Q: How can a nanobody grip a surface that mixes hydrophobic side chains, acidic groups and exposed backbone? That is the problem posed by Prp, a ribosomal processing cysteine protease from Lachnospiraceae.

Target: MISITVCKDKTKGYRELRCEGHALFGYRGSDVVCAAVSVLVINTINGIEQFTEDAFTLDTWSEDETDSSRKPFGRKRGRKDRRQEEQNHIDVKFTEPVSERTTLLMDVLMQGLTEIQSEYGESYVTVTIKEV

Starting nanobody: QVQLQESGGGLVQAGGSLRLSCAASGRIFSDYPMGWFRQAPGKEREFVAAIRRSGGSTYDADSVKGRFAISRDNAKNTVYLQMNSLKPEDTAVYYCAALKNIVGYRSVDNVAYWGQGTQVTVSS

In silico complex, binder last:
């Protein structure tokens, strides 16, 4: 399941895109819906980076759900199993009012995400919009 | 296709400074976000710093924040790493990297092209 939070301002436009969930980076396998969400999010951020001059902070990190103290001797899980246990985070914050290009890219992203949520349900993707 | 060659490594005393350069050959240098990674003996290669295609935004590992600064000159096809207040734990081979995309800037799996590496040794 991937959780998406988007913050918007009446004057400045989009302010933040926050994504949390399994399989946000490089996953493939049994959950094609989560893979589609991940590609949409990553492609949009890359497009904003490549085709606009809008300044944004980008913070990405992972946390291991199986706890920090485990160092199993000699036995490793398959790569899919280990990656499915990781919780991944992407946090994008715009520091200035966003351009028309960024607005369009984010609008297209939101259209795609809300369609996936409607089609497959909140067990795959949850989209929350906050207005300020 | 991009070929990357680092320079500017060497031996420096703790508290000192070095500036690394990475010269890129290829017509598409400006098409890549760029980064620096490092690998100490016996450790995994780790993220140091990254910069957008335009040079407008940079991202630093917490361990080097405030001490290292990445920059780029797209006219010269060169990316730089200014390293100040060097510590013995900064001792490593430093690798220039062309990144596949900005989102994965921390990940070695997101690197399209690696440089050859340049040794930085910080003596106490």

A: It must cover the nonpolar parts while giving buried polar groups partners. The structures and binding verdicts here are computed, not measured. Numbering runs sequentially along each chain. Mutations always belong to the binder, and the residues they contact to the target. Each trial modifies the template, the best design so far.

Q: What does D31T/I102V do?

A: Asp31 has no stable contact, while Ile102 in CDR3 rests against target Glu49 and Leu58. The calculation disfavors the pair. Val102 keeps both partners and Thr31 finds none, so the contacts offer no explanation.

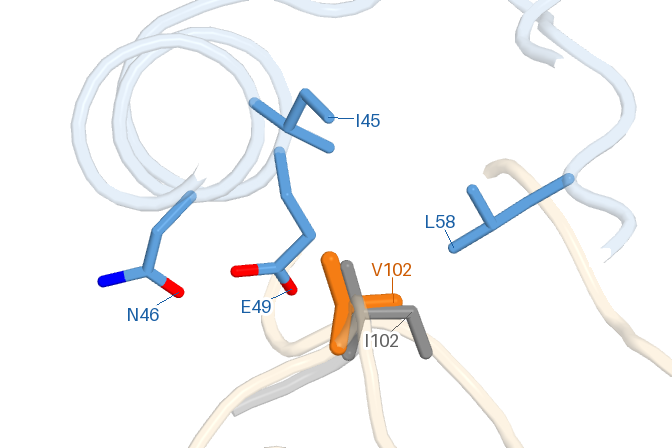
I102V near Ile45, Asn46, Glu49 and Leu58, with the old side chain gray, the new one orange and target residues blue. Each close-up shows one of several predicted models, with close polar atoms joined by dashes; some don't hold up in repeat predictions, and the text doesn't count them.

Q: And P33A/V103F?

A: Pro33 in CDR1 grazes target Glu49, and Val103 sits against Phe25, Ile42 and Ile45. This is predicted to be very damaging. No reliable pose emerges to show which mutation is responsible.

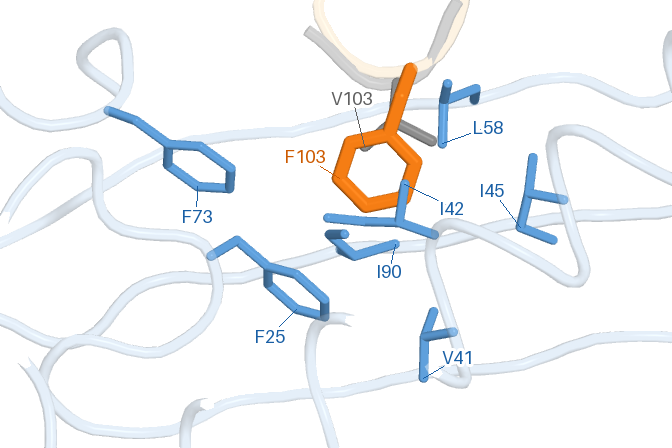
V103F near Phe25, Ile42, Ile45 and Phe73.

Q: What about P33Y/R53T/R106L?

A: Besides Pro33, this replaces Arg53 in CDR2, salt-bridged to target Glu49, and Arg106, which binds Asp59 and the Thr60 backbone. It is expected to hurt badly. The pose is uncertain, but removing two positive charges opposite acidic residues is a plausible cause.

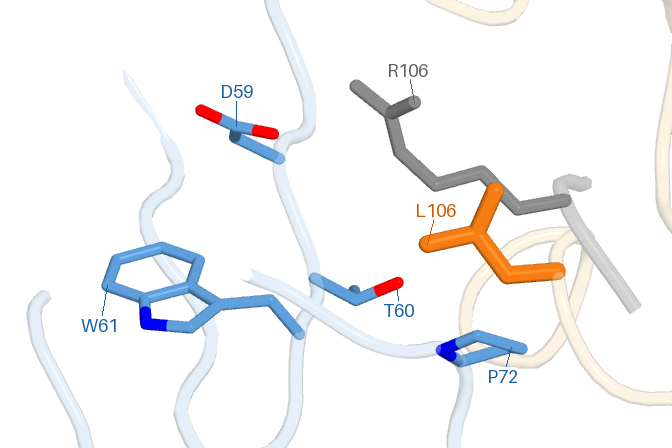
R106L near Asp59, Thr60 and Trp61.

Q: How does T58V/V103F fare?

A: Thr58 in CDR2 has no lasting contact, and Val103 occupies the hydrophobic patch. The modelled interface improves, making this the template. Phe103 keeps valine's partners, adds target Thr60, Phe73 and Ile90, and hydrogen-bonds through its backbone to Asn46. Fuller packing may help, though Val58, still without contacts, could contribute. The earlier loss with V103F now points toward P33A.

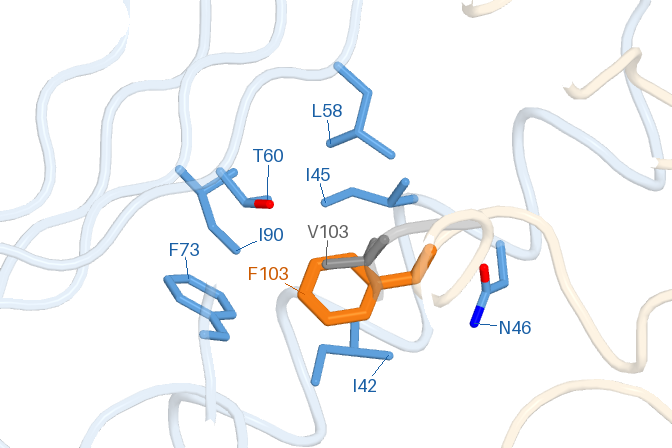
V103F near Ile42, Ile45, Phe73 and Ile90.

Q: What happens with G56R/F103W?

A: Gly56 in CDR2 brushes target Ala55, while Phe103 fills the patch. The pair is predicted to destabilize the complex greatly. Arg56 gains a salt bridge to target Glu96, but Trp103 retains only Ile42 and Phe73. The indole may be too large to seat well.

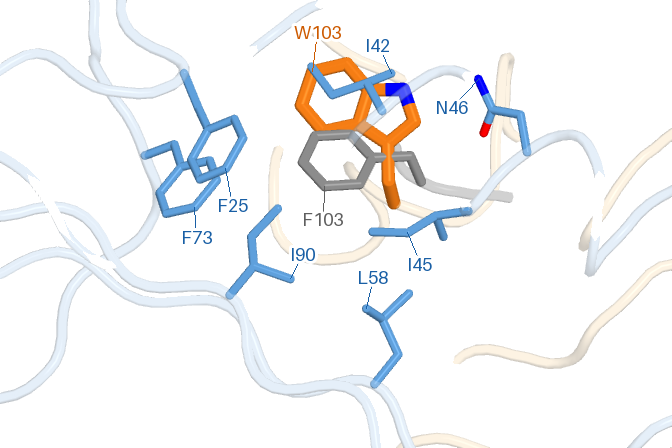
F103W near Ile42, Ile45 and Phe73.

Q: And F103Y/Y105I?

A: Alongside Phe103, this changes Tyr105, which lies against target Leu58 and hydrogen-bonds to its backbone. The calculation strongly disfavors it. With no dependable pose, a hydroxyl in a nonpolar patch and the lost ring at 105 are both suspects.

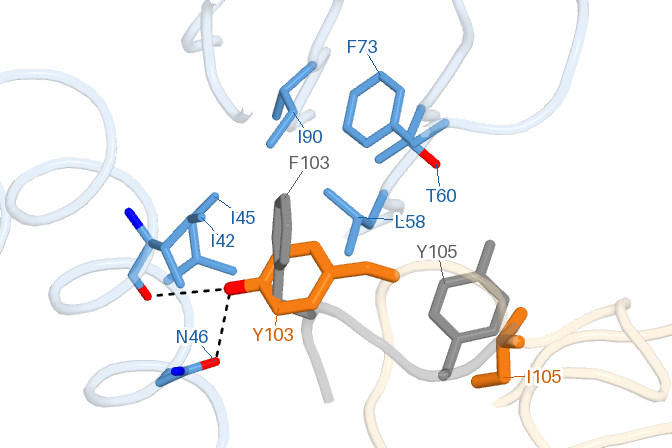
F103Y and Y105I near Ile42, Ile45 and Leu58.

Q: What comes of P33K/R53Y/F103V?

A: Pro33 skims target Glu49, Arg53 pairs with it, and Phe103 covers the patch. The modelled interface deteriorates. Lys33 takes over the salt bridge, Tyr53 keeps a backbone hydrogen bond to Glu49, and Val103 misses Phe25. Supplying the charge from another loop may be an imperfect substitute.

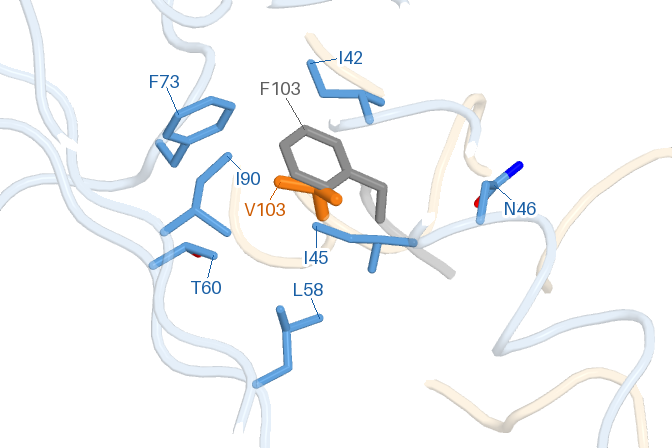
F103V near Ile42, Ile45, Phe73 and Ile90.

Q: What about R53E/F103Q/Y105I?

A: These residues hold target Glu49, the patch and Leu58, respectively. Replacing them is expected to hurt severely. No trustworthy pose results, but an acid facing Glu49 and an amide among hydrophobic groups both look unsuitable.

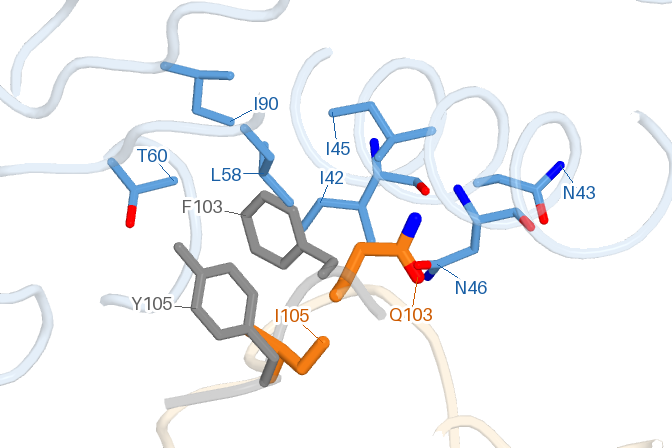
F103Q and Y105I, laid onto the earlier design's pose, near Ile42, Ile45 and Leu58.

Q: How does R52G/Y59N/R106P do?

A: Arg52 hydrogen-bonds to the target backbone at Ile48, Glu49, Thr52 and Asp54. Binder Tyr59 binds the Phe56 backbone and leans on Thr57 and Leu58, while Arg106 now only grazes Thr60. The trio is predicted to be advantageous and becomes the template. The new residues make little or no contact, but the pose shifts and binder Ser54 meets target Glu53. Shedding bulk may let the nanobody settle differently, though the contacts hardly explain the gain.

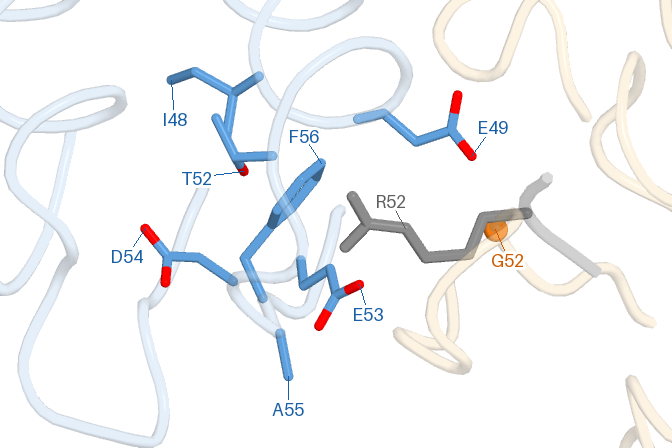
R52G near Ile48, Glu49, Thr52 and Asp54.

Q: And R53Y/N101G/F103L?

A: Arg53 engages target Glu49 and Gln50, Asn101 rests on Asn46, and Phe103 remains in the patch. The modelled interface deteriorates sharply. Tyr53 forms no salt bridge, Gly101 scarcely reaches Asn46, and Leu103 trades Phe25 and Phe73 for Leu58. Weakening several holds together probably adds up.

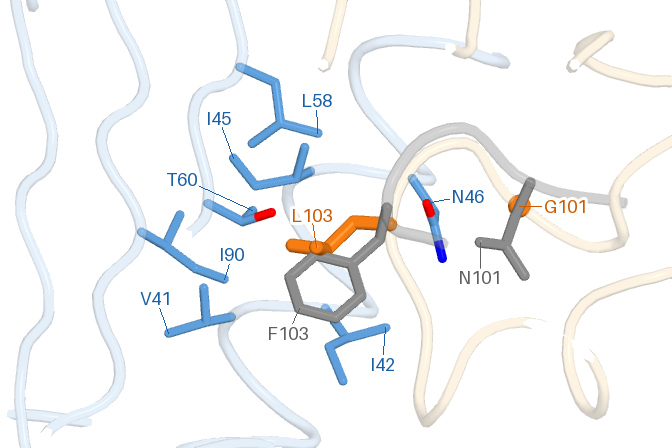
F103L and N101G near Ile42, Ile45, Asn46 and Leu58.

Q: What does R53Q/Y105T do?

A: Arg53 pairs with target Glu49, while Tyr105 touches Leu58 and now hydrogen-bonds to Thr60. The change is predicted to be highly damaging. The pose is unresolved, and losing either the charge or the ring could be responsible.

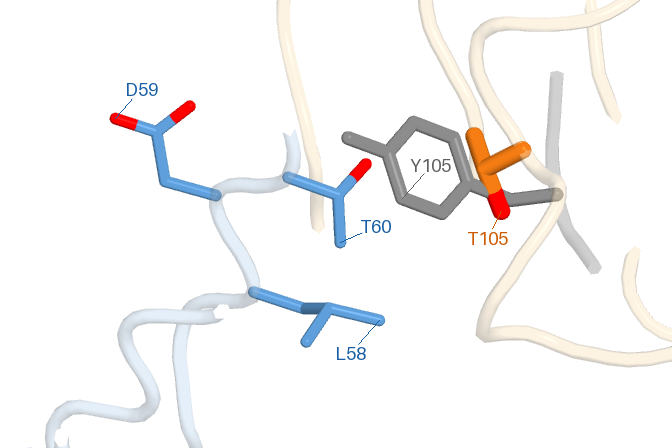
Y105T near Leu58, Asp59 and Thr60.

Q: And R53H/S57H?

A: Arg53 supplies the salt bridge, and Ser57 just reaches target Phe56. The calculation heavily disfavors the pair, with no convincing pose. Histidine, shorter and mostly neutral, is probably a poor replacement for arginine.

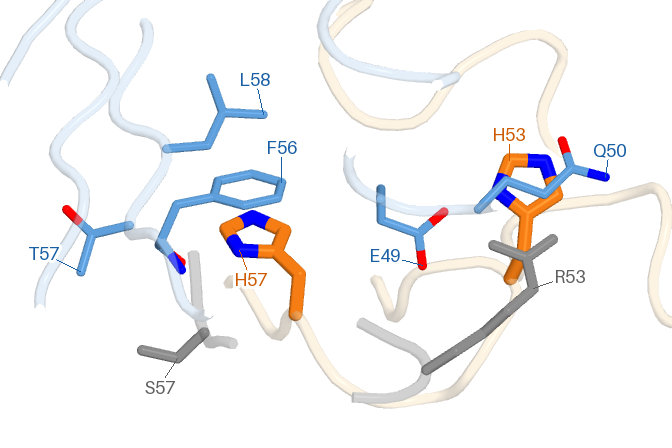
S57H and R53H near Glu49, Gln50 and Phe56.

Q: What about R53K/S54K/G56I?

A: Arg53 binds target Glu49, Ser54 touches Glu53, and Gly56 skims Ala55 and Phe56. This is predicted to destabilize the complex markedly. Lys54 gains a salt bridge to Glu53, and Ile56 contacts Glu53 and Ala55. However, Lys53 forms no bridge to Glu49, and binder Asn101 and Ile102 release Asn46. Extra CDR2 contacts seemingly cannot repay those losses.

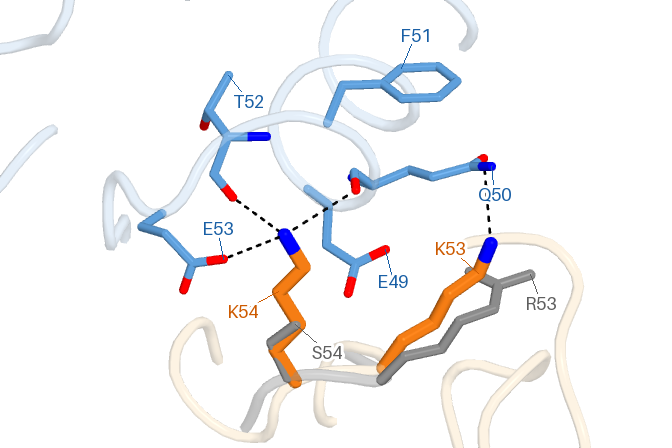
S54K and R53K near Glu49, Gln50 and Glu53, with the old binder laid onto the new pose.

Q: How does S54K/I102Q/F103Y fare?

A: Ser54 touches target Glu53, Ile102 contacts Asn46 and Glu49, and Phe103 lies in the patch. The combination is expected to hurt. In a shifted pose, Lys54 binds the Gln50 backbone, Gln102 touches only Leu58, and Tyr103 hydrogen-bonds to Asn46 but loses Phe25 and Phe73. The added polar groups may draw CDR3 out of position.

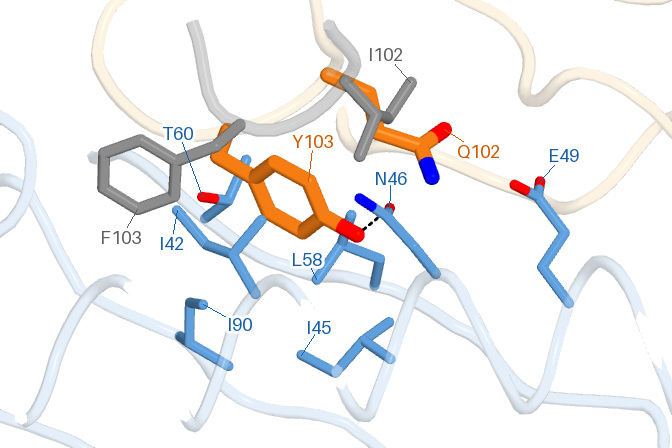
F103Y and I102Q near Ile42, Asn46, Glu49 and Leu58, with the old binder laid onto the new pose.

Q: And F103V/Y105F?

A: Phe103 spans the patch, while Tyr105 sits by target Leu58 and Thr60. The pair is predicted to stabilize the complex and is carried forward. Val103 contacts Ile42 and Leu58, keeping the backbone bond to Asn46. Phe105 moves onto Ile42 and Asn43, binder Pro106 reaches Ile42, and Ser107 binds the Tyr27 backbone. The smaller valine may leave room for the ring, sharing the packing along the loop.

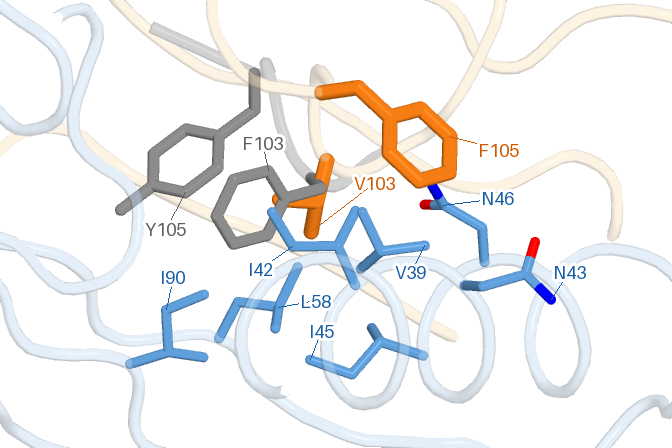
F103V and Y105F near Ile42, Asn43, Asn46 and Leu58.

Q: Which design is best overall?

A: This one, carrying R52G/T58V/Y59N/Y105F/R106P, with Val103 restored. The calculation strongly favors it over the start, and its modelled interface is confident.

Final nanobody: QVQLQESGGGLVQAGGSLRLSCAASGRIFSDYPMGWFRQAPGKEREFVAAIGRSGGSVNDADSVKGRFAISRDNAKNTVYLQMNSLKPEDTAVYYCAALKNIVGFPSVDNVAYWGQGTQVTVSS

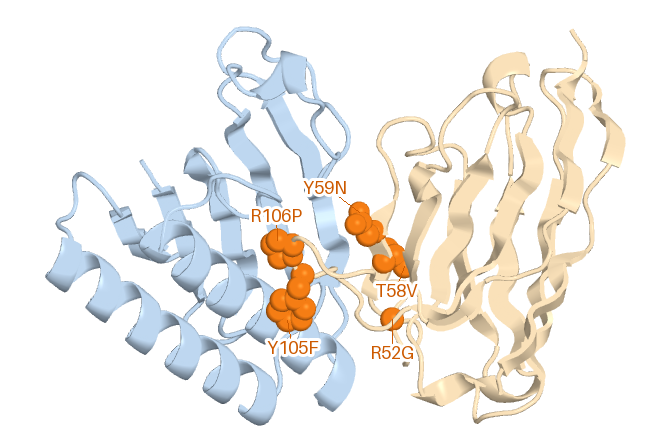
The final complex, target pale blue and binder pale orange, with side chains that differ from the start as orange spheres.

Q: What does this target want from a binder?

A: The predictions favor arginine at binder position 53, facing target Glu49 and Gln50. Every replacement loses, though always alongside other mutations. They favor Asn101 and Ile102 against target Asn46, and nonpolar cover around Ile42: phenylalanine at 103, or valine there with Phe105 and Pro106. In the best design, binder Gly56 and Val58 also pair backbone to backbone with the target strand at Phe56 and Leu58, while framework Asp62 and Lys65 form salt bridges to Arg70 and Asp59.

The predictions argue against tryptophan or polar groups at 103, nonaromatic residues at 105, bulk at 56 and replacing Pro33. Since mutations come in groups, each of these preferences is an inference.